# Fitting a minibinder to the helices of a bacterial ATPase

An asparagine sits in the middle of the site on this bacterial ATPase, offering an amide that can both donate and accept hydrogen bonds. Along the same helical face lie a hydrophobic patch and a scattering of charged side chains. The starting design is a helical minibinder of 66 residues.

Target sequence: MKIESVRDILEWTMDFHKQLASCLTHCEPNNSERSKMAMQYLIAHEEHLAALIKSFSVKAESGELETLFIEYLEKNPIVLHEHCDGAFEQKADSEIAAIVIEQHQEVIALYSYLREQAVIPHHKELLDNLLALENQEIVRMAQGLNRFQDI

Starting binder sequence: SDDFLAQILARMSKSQLINAIEVLKKSGDKELIREVKEQLREIVKRGPDNAEDYEEVIEIAEKALQ

In silico complex, binder last:
């Protein structure tokens, strides 16, 4: 994906969540019934996140965040599931949850870095809203995953 | 068993915790705020070096529940 605007950064984020949902879906048949339950929850969560990000209203401006985004990812690669390679096959529910949680933390760290560097007020506002969404949703996801461990 | 909420909360910075509570307050998710508060109390009981940060976040969570 070519990153030329803040809208492209949002599309990257939406695609990250969609690809994660798609890879979980692809791997689900090759897992235990216990893991399938956690995976189905995560799939729905990731699809919901992608839809929420799609609903963000963004003015198409450039010149501040795009280079920072590219440079950050060059130094701190985030695994994309563009071509699912079986990353979630034959894994315990706790292993799958840990991988998904870690990837969310990586995205949060990326947006935290961009927020620290941003100087344009509406870029700050957008990144604050993205961070708020991702922080809230990682907490919701963790709570939901805990519920599968109560039995 | 794994406690994913406790794991996430222990990794979040003070500012990330405050941000999450403020957004949960705006969305009206008081039950989750209550769970976050209780998990932070459990973290404090273990005596971390940064207990004062968690105590401050707990106060913010309590105000959010009012």
């Amino acid at each position: 994906m070519k990153i030329e605007s803040v809208r492209d950064i949002l599309e990257w984020t939406m695609d990250f969540h969609k690809q994660l949902a798609s890879c979980l879906t692809h791997c689900e048949p090759n897992n235990s019934e216990r893991s399938k339950m956690a995976m189905q929850y995560l799939i729905a969560h990731e699809e919901h996140l992608a839809a929420l990000i799609k609903s963000f209203s963004v003015k198409a401006e450039s010149g501040e965040l795009e280079t920072l985004f590219i440079e950050y990812l060059e130094k701190n690669p985030i695994v994309l599931h563009e071509h699912c390679d079986g990353a979630f096959e034959q894994k315990a529910d706790s292993e799958i949850a840990a991988i998904v949680i870690e990837q969310h933390q990586e995205v949060i760290a990326l947006y935290s870095y961009l927020r620290e560097q941003a100087v344009i007020p509406h870029h700050k506002e957008l990144l604050d809203n993205l961070l708020a969404l991702e922080n809230q949703e990682i907490v919701r996801m963790a709570q939901g995953l805990n519920r599968f461990q109560d039995i | 068993s794994d406690d994913f909420l406790a794991q996430i909360l222990a990794r979040m910075s003070k500012s990330q915790l405050i941000n999450a509570i403020e957004v949960l307050k705006k969305s009206g998710d008081k039950e989750l705020i209550r769970e976050v508060k209780e998990q932070l109390r459990e973290i404090v009981k273990r005596g971390p070096d940064n207990a004062e940060d968690y105590e401050e976040v707990i106060e913010i969570a309590e105000k959010a529940l009012q």

All structures and changes in binding described here are computed, not measured.

The binder's first helix lays Phe4 and Ile8 on the hydrophobic patch around target Ile101 and Ala142. Its second helix crosses the central asparagine, target Asn135, while the following loop and third helix meet target Arg140 and Gln143. Each candidate is made from, and compared with, the best design so far, called the baseline.

## The first helix and the edges of the site

Asp2Glu + Arg11Lys is predicted to be beneficial. Binder position 2 keeps its backbone hydrogen bond to target Gln149. Arg11 forms a salt bridge with target Glu102 and rests against Gln105, whereas the lysine only grazes Gln105 in this model, and binder Ile8 leaves target Ala142. These contacts do not explain the gain, and neither substitution can be credited alone. Both enter the baseline.

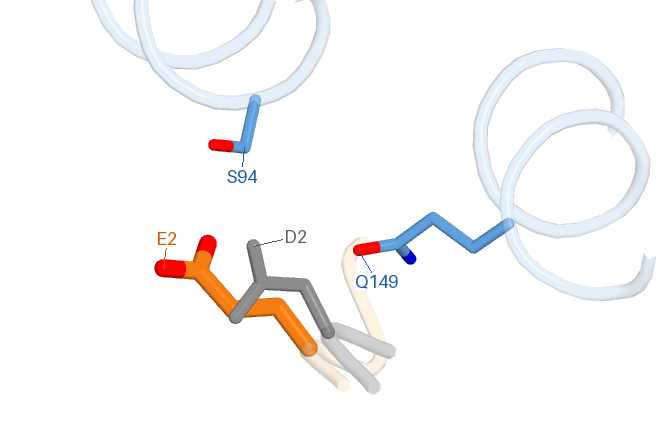
Asp2Glu beside target Ser94 and Gln149, with the old side chain in gray, the new one in orange and target residues in blue. Dashes in these pictures mark polar contacts in a single prediction; the description keeps to bonds found in a majority of the models.

Phe4Ile underperforms in silico. The phenylalanine ring spans target Ser94, Ala97 and Ile101 on one helix and Ala142, Leu145 and Gln149 on another. Isoleucine keeps the latter group and the backbone hydrogen bond to target Asn146, but falls short of the former. Although other contacts shift too, the likely lesson is that this patch needs reach as well as hydrophobicity. Phe4 stays.

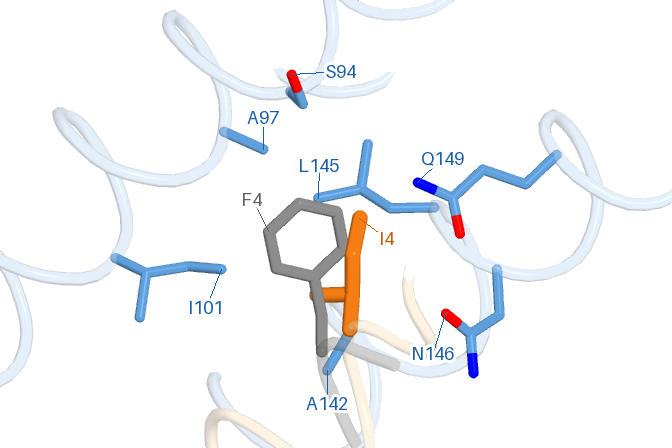
Phe4Ile among target Ser94, Ala97, Ile101, Ala142 and Leu145.

Ser27Tyr is predicted to be neutral. The serine, on the second helix, hydrogen-bonds to target Arg140, while tyrosine gives up that bond and merely brushes target Gln136. The bond appears dispensable, and the ring finds little surface to cover. The baseline is unchanged.

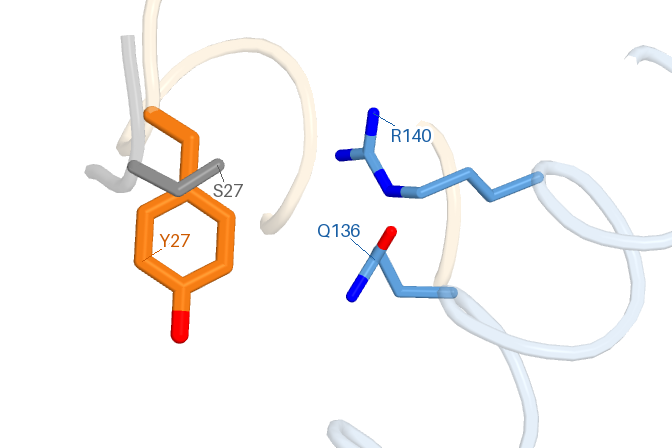
Ser27Tyr near target Gln136 and Arg140.

Phe4Thr + Glu35Asp brings a large predicted loss. The candidate cannot be placed reliably on the target, so its contacts are unknown. It puts a small polar side chain where the ring was, and shortens a third-helix glutamate that hydrogen-bonds to target Gln143 and pairs with Arg147. Losing the ring is a plausible cause, given Phe4Ile, but the effects are not separated. Neither substitution is kept.

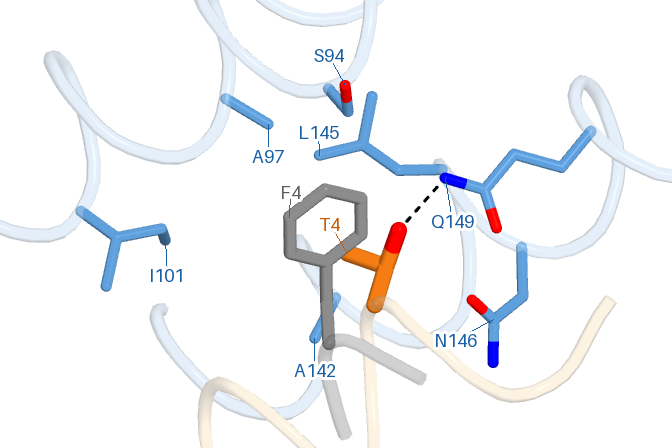
Phe4Thr with target Ala97, Ile101, Ala142, Leu145 and Asn146.

## The central asparagine and its surroundings

Gln16Asn is far superior by the score. On the binder's second helix, glutamine simply leans on target Asn135. Asparagine, one methylene shorter, keeps that contact and hydrogen-bonds to both Asn135 and Ser112 of the target. The shorter side chain probably holds its amide at the right distance to bridge the two target helices. Binder Ile8 also gains contact with target Val139 and Ala142. Asn16 joins the baseline.

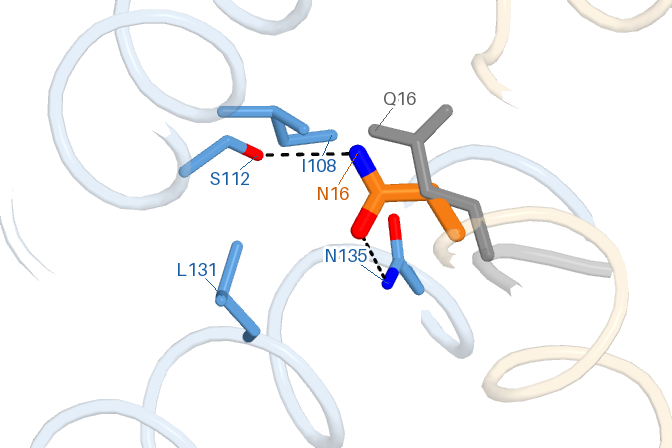
Gln16Asn among target Ile108, Ser112, Leu131 and Asn135.

With Asn19Asp + Ala20Arg, the modelled interaction gets much weaker, and no dependable binding arrangement emerges. In the baseline, Asn19 touches target Ala132 and hydrogen-bonds to Asn135, while Ala20 sits directly against Asn135. Aspartate removes a hydrogen-bond donor and adds a charge, and arginine needs far more room than alanine. Either could disturb the fit, and the pair is dropped.

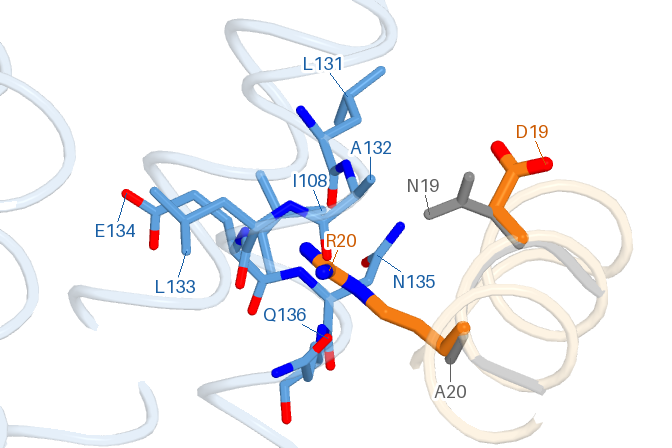
Asn19Asp + Ala20Arg laid onto the earlier design's pose, near target Leu131, Ala132, Asn135 and Gln136.

Asn16Ser is predicted to be strongly deleterious. Serine still hydrogen-bonds to target Asn135, but it no longer nestles against that residue or reaches target Ser112. With glutamine apparently too long and serine too short, this position seems to depend on exact geometry more than on polarity alone. Asn16 remains.

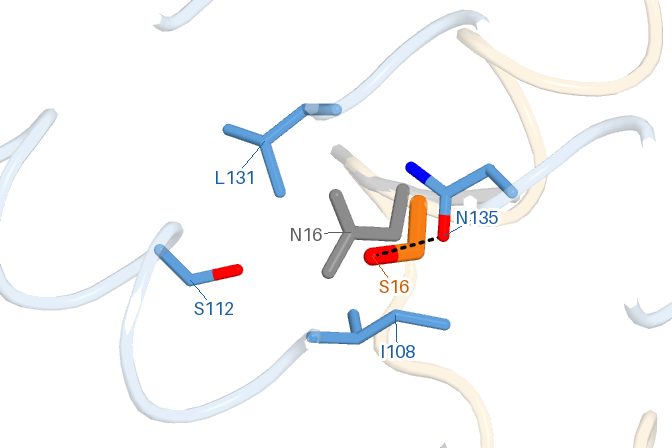
Asn16Ser with target Ile108, Ser112, Leu131 and Asn135.

Ile8Tyr + Glu35Arg is far inferior by the score. Tyrosine retains the isoleucine's contacts with target Ile101, Ile138 and Val139, but trades Ala142 for Gln105. Arginine preserves the glutamate's contact and hydrogen bond with target Gln143. A bulky phenol may fit the hydrophobic patch poorly, or a positive charge may be unwelcome near target Arg147; the modest contact changes do not settle the matter. Both substitutions are discarded.

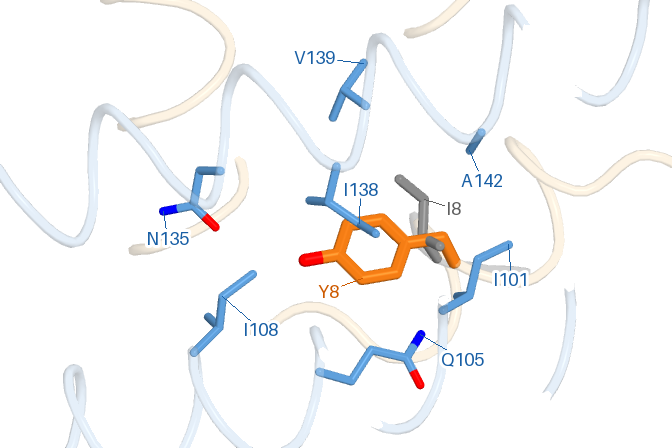
Ile8Tyr among target Ile101, Gln105, Ile138, Val139 and Ala142.

Val23Ala yields a predicted gain. Alanine touches target Ala132 and Gln136 just as valine does, so the differences lie elsewhere. Binder Asn19 now reaches target Leu131 and binder Leu24 meets Gln136, while binder Leu5 leaves Ala142. Trimming the branched side chain may let the second helix settle more snugly, and alanine also favors helix formation. Ala23 is carried forward.

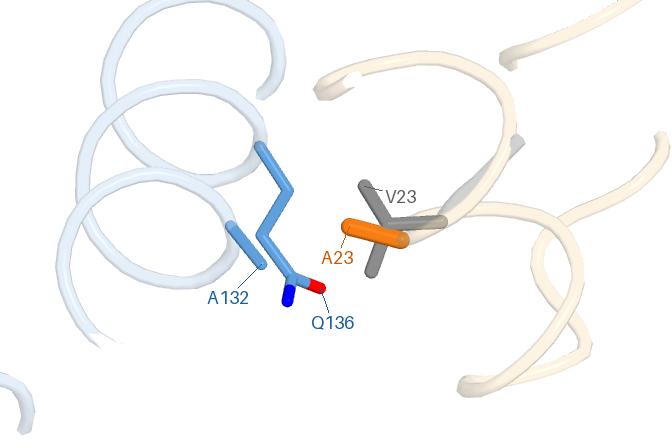
Val23Ala facing target Ala132 and Gln136.

## The two ends of the site

Phe4Ile + Asn19Gln is inferior by the score. Isoleucine again loses the ring's contacts with target Ser94, Ala97 and Ile101. At the other end, glutamine keeps a hydrogen bond to target Asn135 but gives up Leu131 and Ala132, including a bond to the Ala132 backbone. Since Phe4Ile alone is already a predicted loss, Asn19Gln need not be at fault. Neither is adopted.

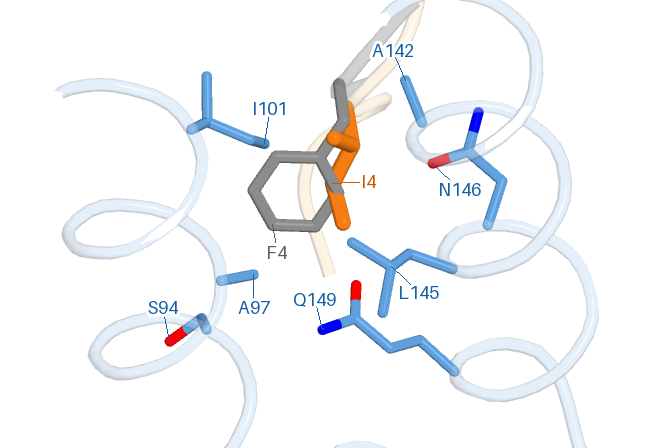
Phe4Ile with target Ser94, Ala97, Ile101, Leu145 and Gln149.

Phe4Trp + Asp29Glu performs about as well as the baseline in silico. Tryptophan spans both target helices as phenylalanine does, adding Ala98 and releasing Gln149. In the binder's loop, glutamate preserves the salt bridge to target Arg140 and also lies against that residue. The result fits the idea that a large aromatic suits position 4, though the two effects could offset each other. Phe4 and Asp29 stay.

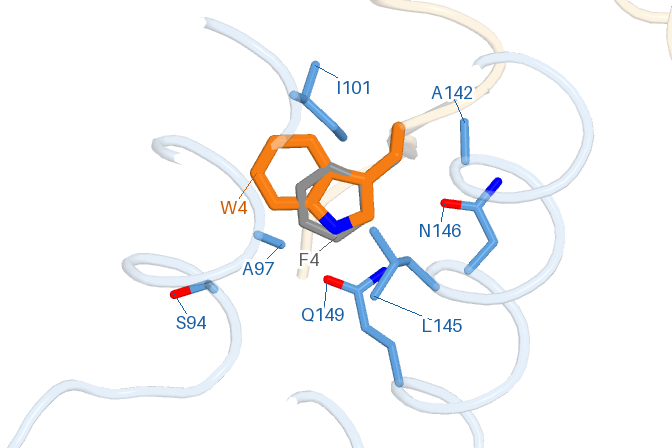
Phe4Trp among target Ser94, Ala97, Ile101, Ala142 and Leu145.

Asn19Lys leaves the modelled interaction essentially unchanged. Lysine stays against target Leu131, loses the hydrogen bonds to Asn135 and the Ala132 backbone, and forms a salt bridge with target Asp128. The new charge pair may compensate for the lost bonds. Asn19 is retained.

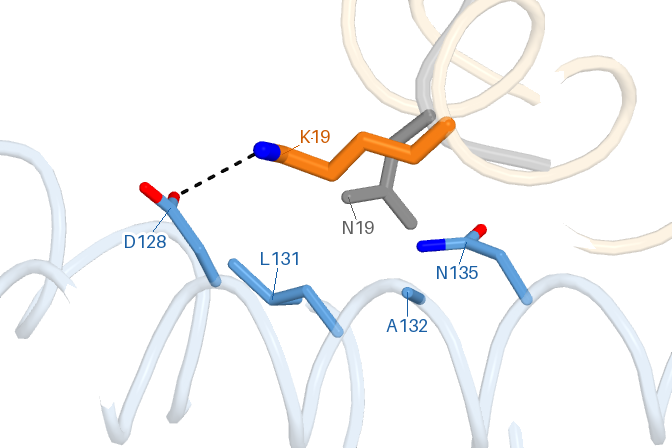
Asn19Lys near target Asp128, Leu131, Ala132 and Asn135.

Glu2Lys gives neither a predicted gain nor a loss. The backbone hydrogen bond to target Gln149 disappears, and lysine only skims target Ser94, Asn146 and Gln149. Tolerance of a charge reversal suggests that this loop residue contributes little. The baseline keeps Glu2.

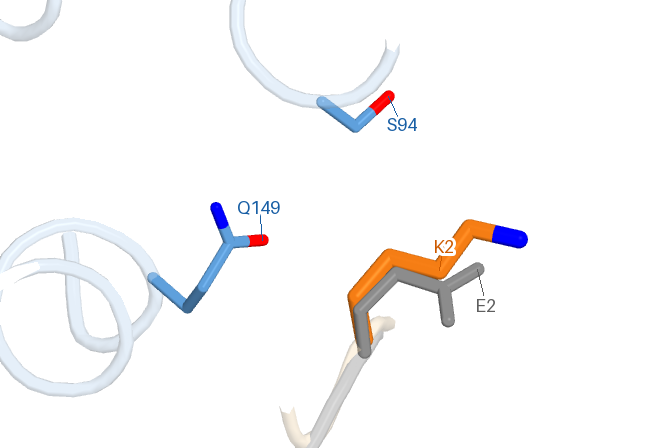
Glu2Lys beside target Ser94 and Gln149.

## The charged rim

Lys11Ser + Leu24His underperforms by a wide margin in silico. In the current baseline, Lys11 forms a salt bridge with target Glu102, which serine exchanges for a hydrogen bond to Gln105. Histidine keeps the leucine's contact with target Gln136 and adds Val139, which binder Ile8 no longer touches. The cost could come from the missing charge pair, from a polar ring beside a hydrophobic surface, or from both. The candidate is set aside.

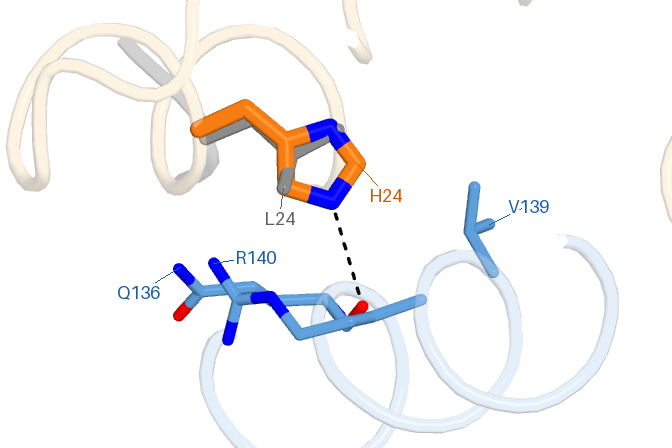
Leu24His with target Gln136, Val139 and Arg140.

Glu35Asn is predicted to be neutral. Asparagine maintains the contact and hydrogen bond with target Gln143 but cannot form the salt bridge to Arg147. That bridge comes and goes between models and seems to add little, as is common for charge pairs exposed to water. Glu35 remains.

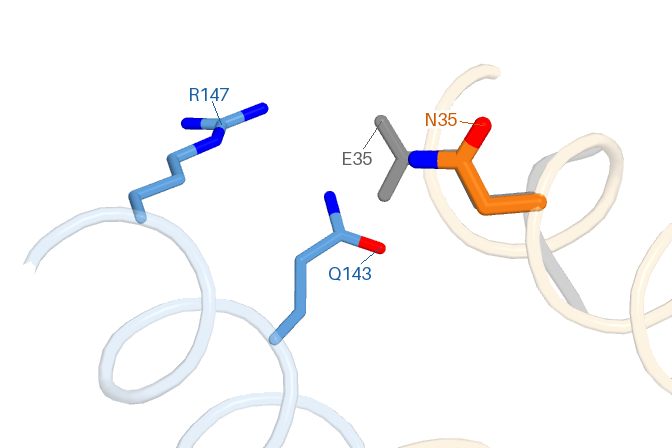
Glu35Asn beside target Gln143 and Arg147.

Glu2Ser + Asn19Arg is about level with the baseline by the score. Serine keeps the backbone hydrogen bond to target Gln149. Arginine loses the asparagine's hydrogen bonds and lies along target Leu131 and Asn135, bringing its positive charge near that of target Arg115. Contact along its long side chain may offset these drawbacks, although the pair does not isolate its effect. Neither substitution is taken up.

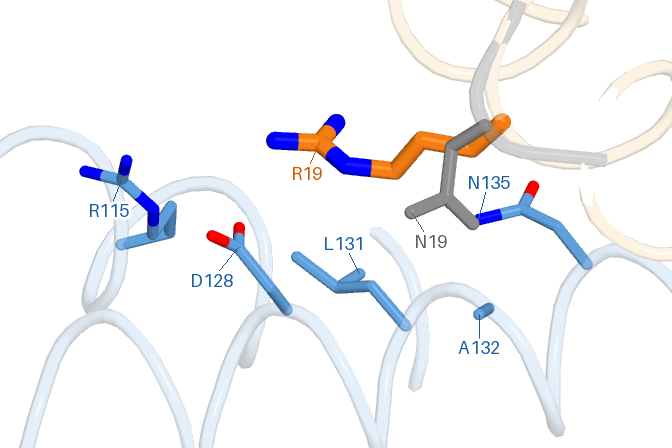
Asn19Arg among target Arg115, Asp128, Leu131, Ala132 and Asn135.

## The whole interface

The best design carries Asp2Glu + Arg11Lys + Gln16Asn + Val23Ala. It is far superior to the starting design by the score, and its interface is predicted with confidence.

Final binder sequence: SEDFLAQILAKMSKSNLINAIEALKKSGDKELIREVKEQLREIVKRGPDNAEDYEEVIEIAEKALQ

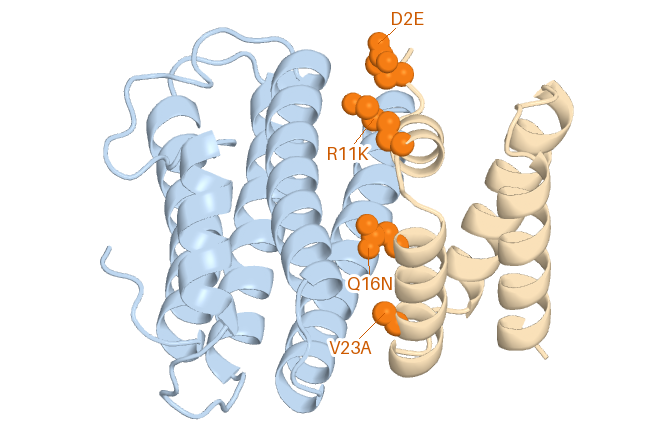
The final complex, with the target in pale blue, the binder in pale orange and the side chains that differ from the start as orange spheres.

The predictions favor a binder that bridges the target's helices in two places. Binder position 4 calls for a large aromatic reaching from target Ala97 and Ile101 across to Ala142 and Leu145. Position 16 calls for asparagine, whose amide links target Ser112 and Asn135. Around these anchors, the predictions favor a small residue at binder position 23, where alanine outperforms valine.

Binder positions 2, 27 and 35 each accept a substitution with little predicted effect, and position 19 tolerates lysine. The clearest changes to avoid are a smaller, nonaromatic side chain at position 4 and a longer or shorter one at position 16. Bulky residues at positions 8 and 20, an acid at 19, serine at 11, histidine at 24, and arginine or aspartate at 35 appear only in pairs with large predicted losses. Their individual effects are unresolved, so the predictions cautiously favor keeping aliphatic Ile8 and Leu24, a small Ala20 and a positive Lys11 facing target Glu102.